Refining a nanobody against a Sporosarcina DUF2508 protein

The target is a DUF2508 domain-containing protein from Sporosarcina, and the sequence used here may be just one domain of it. The site in question spans helical segments and the acidic loop between them.

Target sequence: MIKEAVSRKSKLKRIFDDRLRSLMTATRDEWEQAKVIENHLDDYDQEVFIRRKITESKHFYLYKEAKARNLGRD

Starting nanobody (VHH): EVQLVESGGGLVQPGGSLRLSCVGSGRTFNFLNVGWYRQAPGQEPEFLARILPDGRTRYADSVKGRFTISRDLAKSTVYLQMDYLKPEDTAVYYCNAFNKATMTVAWGQGTQVTVSS

This is the structural model for those sequences.
Amino acid sequence: MIKEAVSRKSKLKRIFDDRLRSLMTATRDEWEQAKVIENHLDDYDQEVFIRRKITESKHFYLYKEAKARNLGRD
Amino acid sequence: EVQLVESGGGLVQPGGSLRLSCVGSGRTFNFLNVGWYRQAPGQEPEFLARILPDGRTRYADSVKGRFTISRDLAKSTVYLQMDYLKPEDTAVYYCNAFNKATMTVAWGQGTQVTVSS
């Protein structure tokens, strides 16, 4: 029935949006941890620098995706 | 695993001073790098200062000259002395400890600092 199809679509959107929120939280946490580690080091460390840049890029990619979807508005 | 407890927060007038304490449990605390961060509601966490086991320090430009990090190895405690406090310093203050051998960070639960008349 049409009402059941609409309800199923709303449930799937909520599941996807919850998944996206979870990924944003996880990538933000990884990025923040990488920044904290970098701030604790006395000397430049290439692996730590690259890790911070990677986690930063992942987080901002997901942030842009969430903004395009109006996550938290819908 | 190291556990950290912050204390020393409270309400203080602008221009006042507070001394925060970060007490570490566990045998390894005195060998860890220890840092202070703060976070106000709706803001990103902000690095303030960190101290190495050998006493070397680093400060964020925003607090240099007003905040001093120090360490008492006998008490397994790291301090943040905060002078000339401003309303903009109002936040929850967190310490953390970094184990360079395992590349892991432990956090305290935070202590509230409120600077208001």
């Amino acid at each position: 029935m049409i009402k059941e199809a609409v309800s199923r679509k709303s449930k799937l959107k909520r599941i996807f949006d919850d998944r996206l929120r979870s990924l944003m939280t996880a990538t933000r946490d990884e990025w923040e941890q990488a920044k904290v580690i970098e701030n604790h080091l006395d000397d430049y460390d290439q692996e730590v620098f690259i890790r911070r840049k990677i986690t930063e890029s992942k987080h901002f990619y997901l942030y842009k995706e969430a903004k395009a979807r109006n996550l938290g508005r819908d | 695993e190291v556990q950290l407890v912050e204390s020393g927060g409270g309400l203080v007038q602008p221009g006042g001073s507070l001394r925060l304490s970060c007490v570490g449990s566990g045998r390894t605390f005195n060998f860890l790098n220890v840092g202070w961060y703060r976070q106000a509601p709706g803001q990103e966490p902000e690095f303030l200062a960190r101290i190495l086991p050998d006493g070397r320090t680093r400060y964020a430009d925003s607090v240099k000259g007003r905040f001093t990090i120090s360490r008492d190895l006998a008490k397994s405690t790291v301090y943040l002395q905060m002078d000339y406090l401003k309303p903009e310093d109002t936040a929850v203050y967190y310490c953390n400890a970094f184990n360079k051998a395992t590349m892991t960070v432990a956090w305290g639960q935070g202590t509230q600092v409120t600077v208001s008349s």

Residues are numbered sequentially along each chain, without an antibody numbering scheme. All structures and binding changes described here come from computation, and none has been observed in an experiment.

In the starting model, the nanobody's CDR1 and CDR2 meet the target from Asn39 to Asp42, while CDR3 rests against the target's Val36, Ile37, His40 and Leu41. The framework helps too, with the binder's Tyr37 and Phe47 contacting the target's Asn39. Each step is compared with the baseline, the best design up to that point.

The first step changes Gly35 to Leu and Arg56 to Tyr, and the pair underperforms in silico. Gly35, in CDR1, only grazes the target's His40, while Arg56, in CDR2, forms a salt bridge with the target's Asp42. The variant cannot be placed reliably on the target. Added bulk at position 35 or lost charge at position 56 could be responsible, and neither substitution is kept.

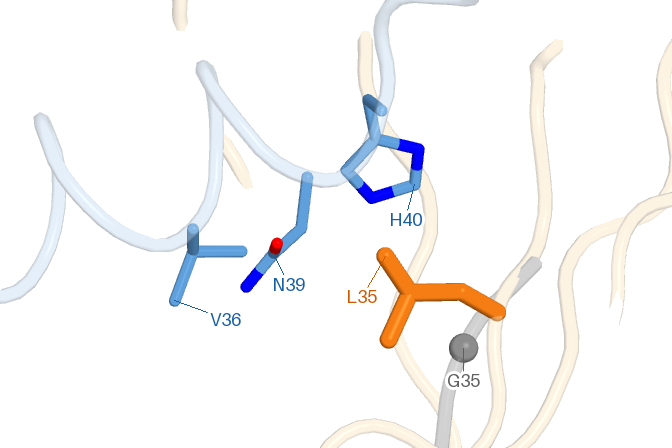
Gly35 to Leu near the target's Val36, Asn39 and His40, with the old side chain in gray, the new one in orange and target residues in blue. In every panel, a dashed line is a polar contact in that particular model; the discussion ignores those that don't recur across predictions.

Changing Asn33 to His together with Arg50 to His is expected to enhance affinity. In CDR1, His33 does what the asparagine did, lying against the target's His40 and hydrogen bonding to its backbone. In CDR2, Arg50 bonded to the backbone of the target's Asn39 and Leu41, whereas the shorter His50 bonds to Asp42 and stays against His40. The binder's Arg58 takes over the Asp42 salt bridge from Arg56. This arrangement may suit the acidic loop better, though the gain cannot be assigned to either substitution. Both enter the baseline.

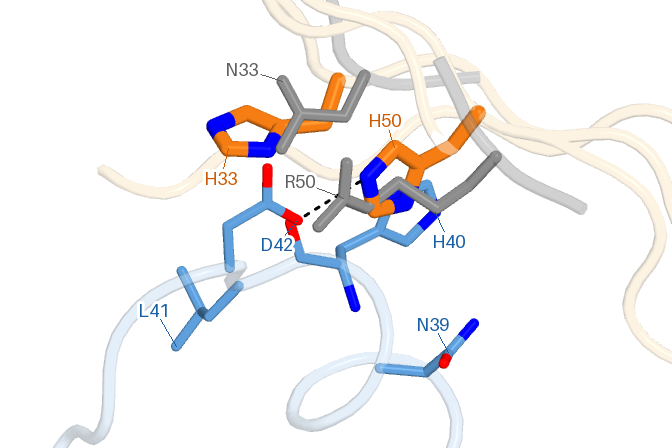
Arg50 to His and Asn33 to His beside the target's Asn39, His40, Leu41 and Asp42.

Next, Met103 to Trp in CDR3 is predicted to weaken binding. The methionine only brushes the target's Ile37 and Val48, and the tryptophan variant yields no dependable model of the complex. A large, rigid ring may be hard to accommodate in the loop as it stands, so Met103 stays.

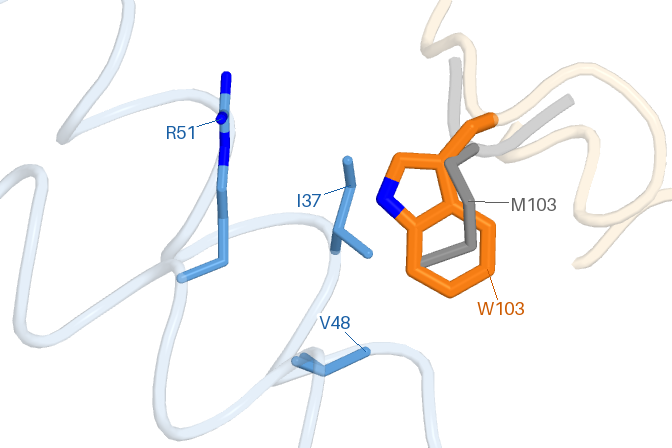
Met103 to Trp near the target's Ile37, Val48 and Arg51.

His50 to Val is predicted to be harmful. The histidine sits against the target's His40 and hydrogen bonds to Asp42. Valine cannot make that bond, which may matter with the present neighbours, but the variant's placement is too uncertain to tell. The baseline keeps His50.

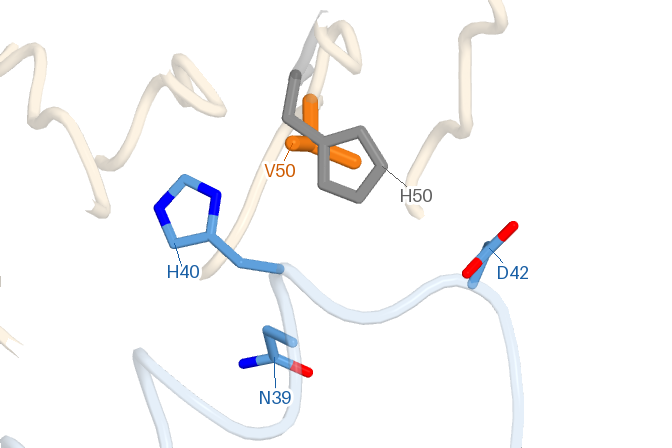
His50 to Val beside the target's Asn39, His40 and Asp42.

When His33 to Ser accompanies His50 to Val, predicted affinity is about level with the baseline. Ser33 hydrogen bonds to the side chain of the target's His40, where His33 bonded to its backbone. Val50 touches His40 but has no bond to Asp42, whose salt bridge passes from the binder's Arg58 back to Arg56. Since Val50 alone underperforms, the serine appears to compensate for it. The pair is not adopted.

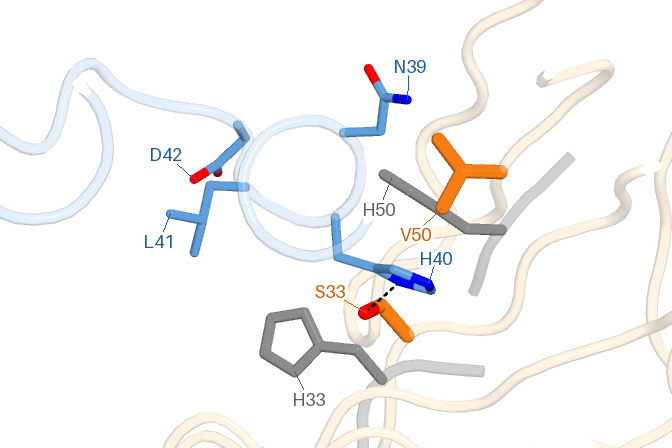
His50 to Val and His33 to Ser with the target's Asn39, His40, Leu41 and Asp42.

Thr104 to Val, in CDR3, is predicted to be harmless. Neither residue makes lasting contact with the target, which probably explains why replacing a hydroxyl with a methyl group matters so little. The binder's Phe98 slips away from the target's Leu41 without evident cost. Thr104 is retained.

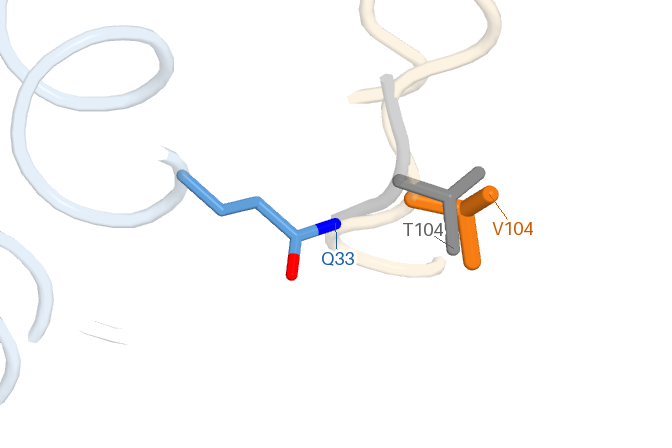
Thr104 to Val, shown with the target's Gln33.

Lys100 to Arg, also in CDR3, leaves predicted binding essentially unchanged. Both long side chains lie along the target's Leu41, and arginine adds a salt bridge with Asp45. Exposed salt bridges often contribute little because water competes for both charges, which may be the case here. Lysine stays.

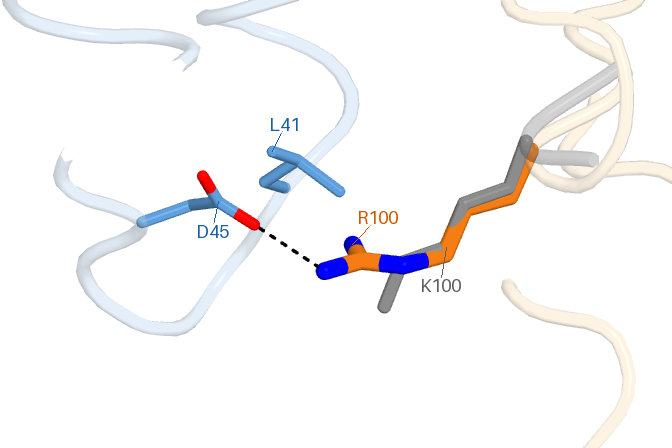
Lys100 to Arg beside the target's Leu41 and Asp45.

In CDR2, Leu52 to Val is neutral in silico. Leucine rests on the target's Asp42, while the shorter valine hardly reaches it, and the binder's Arg56 replaces Arg58 in the salt bridge to that residue. A hydrocarbon side chain seems to gain little from touching a carboxylate, so shortening it costs little. The baseline is unchanged.

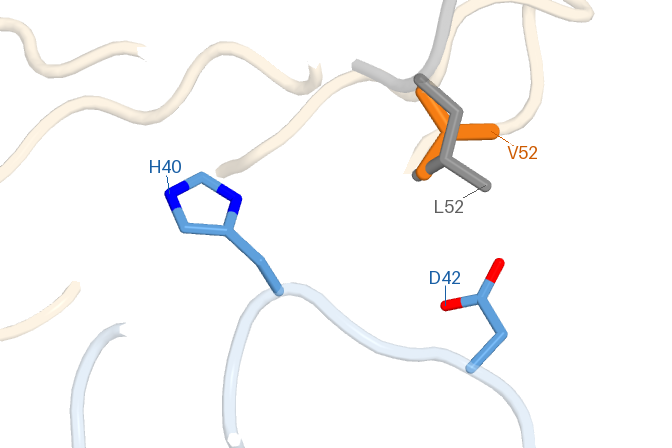
Leu52 to Val near the target's His40 and Asp42.

Combining Gly35 to Asn with Arg58 to Phe is expected to reduce affinity sharply. Arg58, in CDR2, hydrogen bonds to the backbone and side chain of the target's Asn39 and pairs with Asp42, none of which a phenyl ring can do. Asn35 also adds a side chain where glycine lies close to the target's His40. No credible bound arrangement emerges, and either substitution could be the cause. Both are dropped.

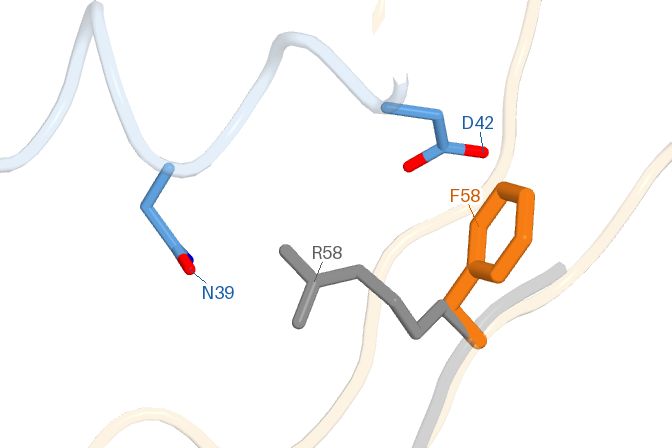
Arg58 to Phe, laid onto the baseline's pose, with the target's Asn39 and Asp42.

Leu52 to Gln outperforms the baseline in silico. Glutamine keeps leucine's contact with the target's Asp42 and adds a hydrogen bond to it, suggesting that a flexible amide is a better partner for the carboxylate. Elsewhere, the binder's Arg56 and Lys100 form salt bridges with the target's Asp43 and Asp45, respectively, and Met103 settles against the target's Val48. Gln52 is carried forward.

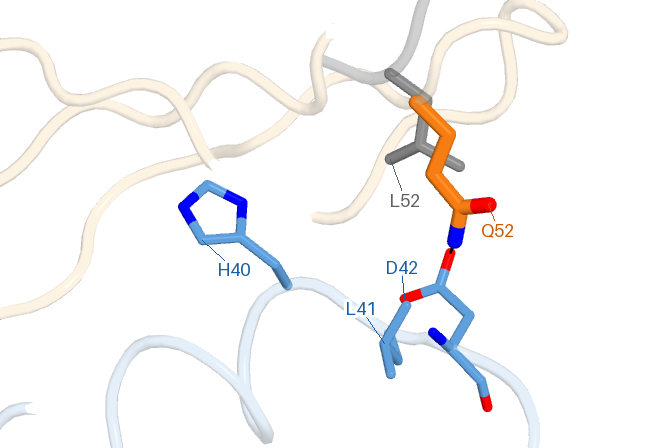
Leu52 to Gln beside the target's His40, Leu41 and Asp42.

With Phe98 to Arg in CDR3, binding is predicted to weaken greatly. Phenylalanine covers a largely nonpolar patch formed by the target's Ile37, His40 and Leu41. The arginine variant has no trustworthy placement, plausibly because burying a charge on that patch is costly. Phe98 remains.

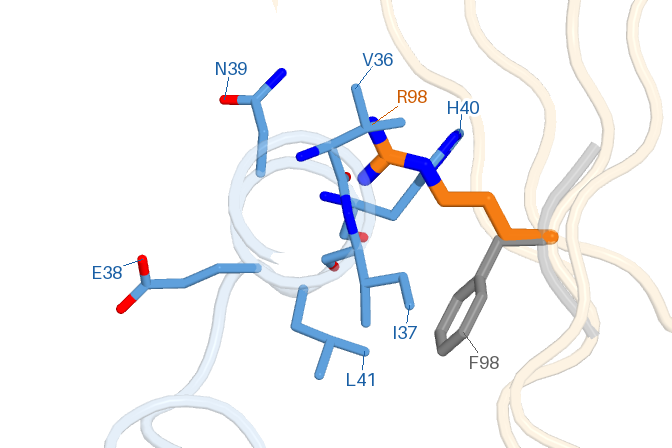
Phe98 to Arg, laid onto the baseline's pose, with the target's Val36 through Leu41.

Val34 to Ile, in CDR1, makes no appreciable difference to predicted affinity. Both residues have only glancing contact with the target's His40, so the extra carbon apparently finds nothing useful to touch. Valine is kept.

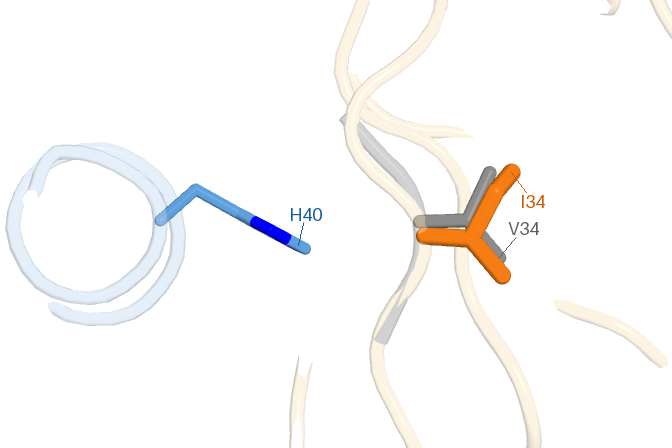
Val34 to Ile near the target's His40.

Lys100 to Arg, now made alongside Gln52, is again predicted to be harmless. This time lysine already pairs with the target's Asp45 and lies on Leu41, and arginine simply does the same. The binder's Arg56 loses the target's Asp43, and Met103 loses the target's Arg51, with little net effect. The two basic residues look interchangeable, and lysine stays.

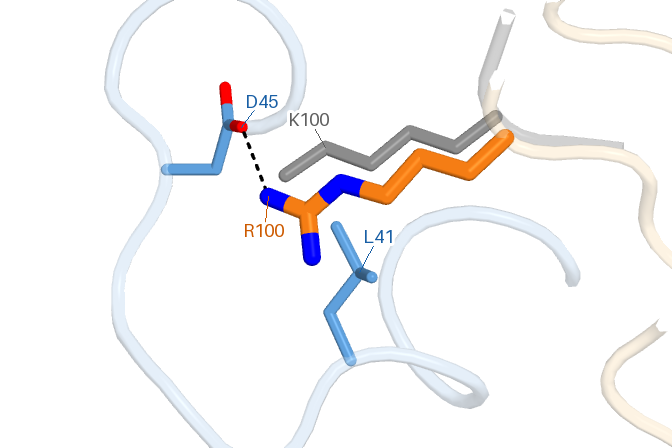
Lys100 to Arg in the Gln52 design, with the target's Leu41 and Asp45.

Making Phe98 to Pro and Met103 to Trp together is predicted to strengthen binding. Proline keeps contact with the target's Ile37 and His40 but gives up Leu41. Tryptophan lies on the target's Val48 and Arg51, as methionine did, and extends to Glu47. The binder's Lys100 now also reaches Glu47 and Val48, and the backbone of its Val105 hydrogen bonds to the target's Gln33.

Trp103 underperformed by itself earlier, so its value seems to depend on its surroundings. The smaller, rigid proline may reshape CDR3 to make room for it. However, Pro98 has not been tried alone and Gln52 has arrived in the meantime, so this remains an inference. Both substitutions join the baseline.

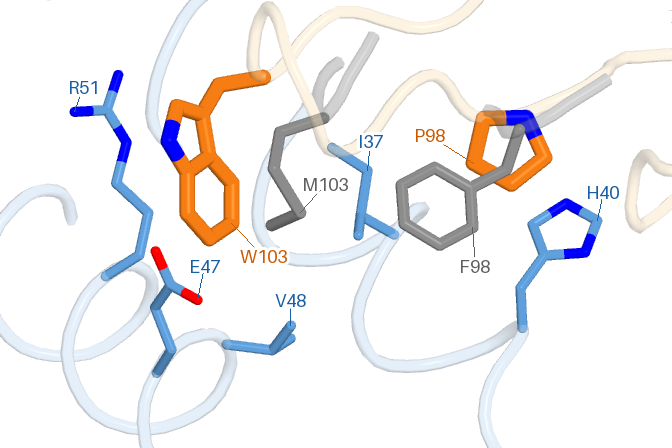
Met103 to Trp and Phe98 to Pro, with the old binder laid onto the new pose, beside the target's Ile37, His40, Glu47, Val48 and Arg51.

Gln52 to Tyr underperforms by a wide margin in silico. The ring touches the target's Asp42 but does not reproduce glutamine's hydrogen bond. The binder's His50 and Arg58 also lose their links to Asp42, although Arg56 gains one, and His33 no longer rests on the target's His40. Leucine and valine were tolerated here without a hydrogen bond, so the bulky ring probably does added harm by disturbing its neighbours. Gln52 is retained.

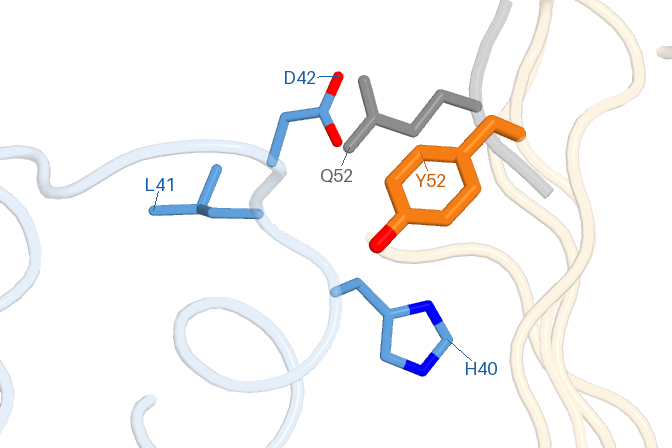
Gln52 to Tyr beside the target's His40, Leu41 and Asp42.

His33 to Ser, on its own, is predicted to be helpful. Serine stays against the target's His40 and bonds to its side chain, while the binder's Gln52 picks up a bond to the His40 backbone, which His33 formerly engaged. The small hydroxyl side chain seems to let both parts of His40 find partners, in keeping with its earlier compensation for Val50. Ser33 is adopted.

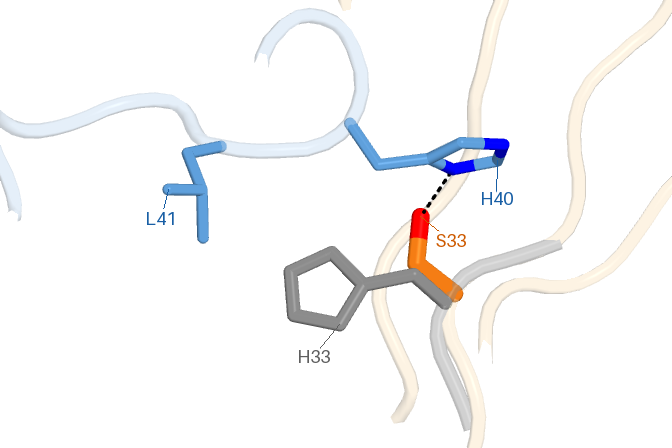
His33 to Ser near the target's His40 and Leu41.

This design is the best overall, differing from the start by Asn33 to Ser, Arg50 to His, Leu52 to Gln, Phe98 to Pro and Met103 to Trp. It far outperforms the starting nanobody in silico, though its modelled interface carries only moderate confidence.

Final nanobody: EVQLVESGGGLVQPGGSLRLSCVGSGRTFNFLSVGWYRQAPGQEPEFLAHIQPDGRTRYADSVKGRFTISRDLAKSTVYLQMDYLKPEDTAVYYCNAPNKATWTVAWGQGTQVTVSS

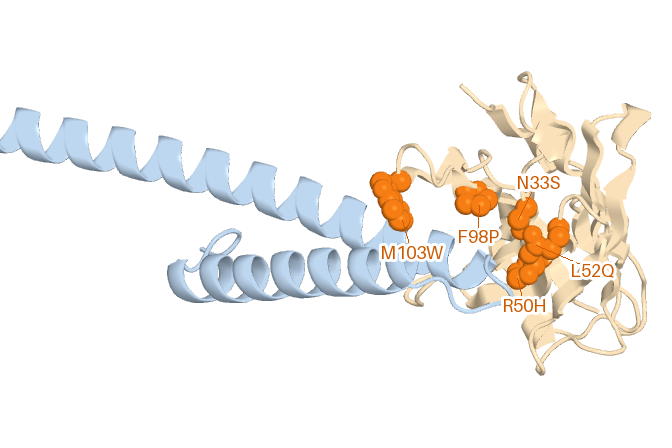
The whole final complex, with the target in pale blue, the binder in pale orange and the side chains that differ from the start as orange spheres.

The predictions favor a binder that surrounds the target's Asn39, His40 and Asp42 with well-fitting polar groups. On the binder, that means a small hydroxyl at position 33, histidine at 50 and a flexible amide at 52, supported by Tyr37, Arg58 and Asn96. Along the target's helices they favor mostly nonpolar contact, with the binder's Pro98, Val105 and Trp107 covering Val36 and Ile37, and Trp103, in company with Pro98, reaching Glu47, Val48 and Arg51. A basic side chain at binder position 100 complements the target's Asp45 and Glu47, while conservative changes at binder positions 34 and 104 offer little.

The predictions argue against arginine at binder position 98, tyrosine at 52, and Val50 or Trp103 without suitable neighbours. They also suggest caution about enlarging Gly35 or replacing Arg56 or Arg58 with an aromatic residue, although those substitutions were only tried in pairs.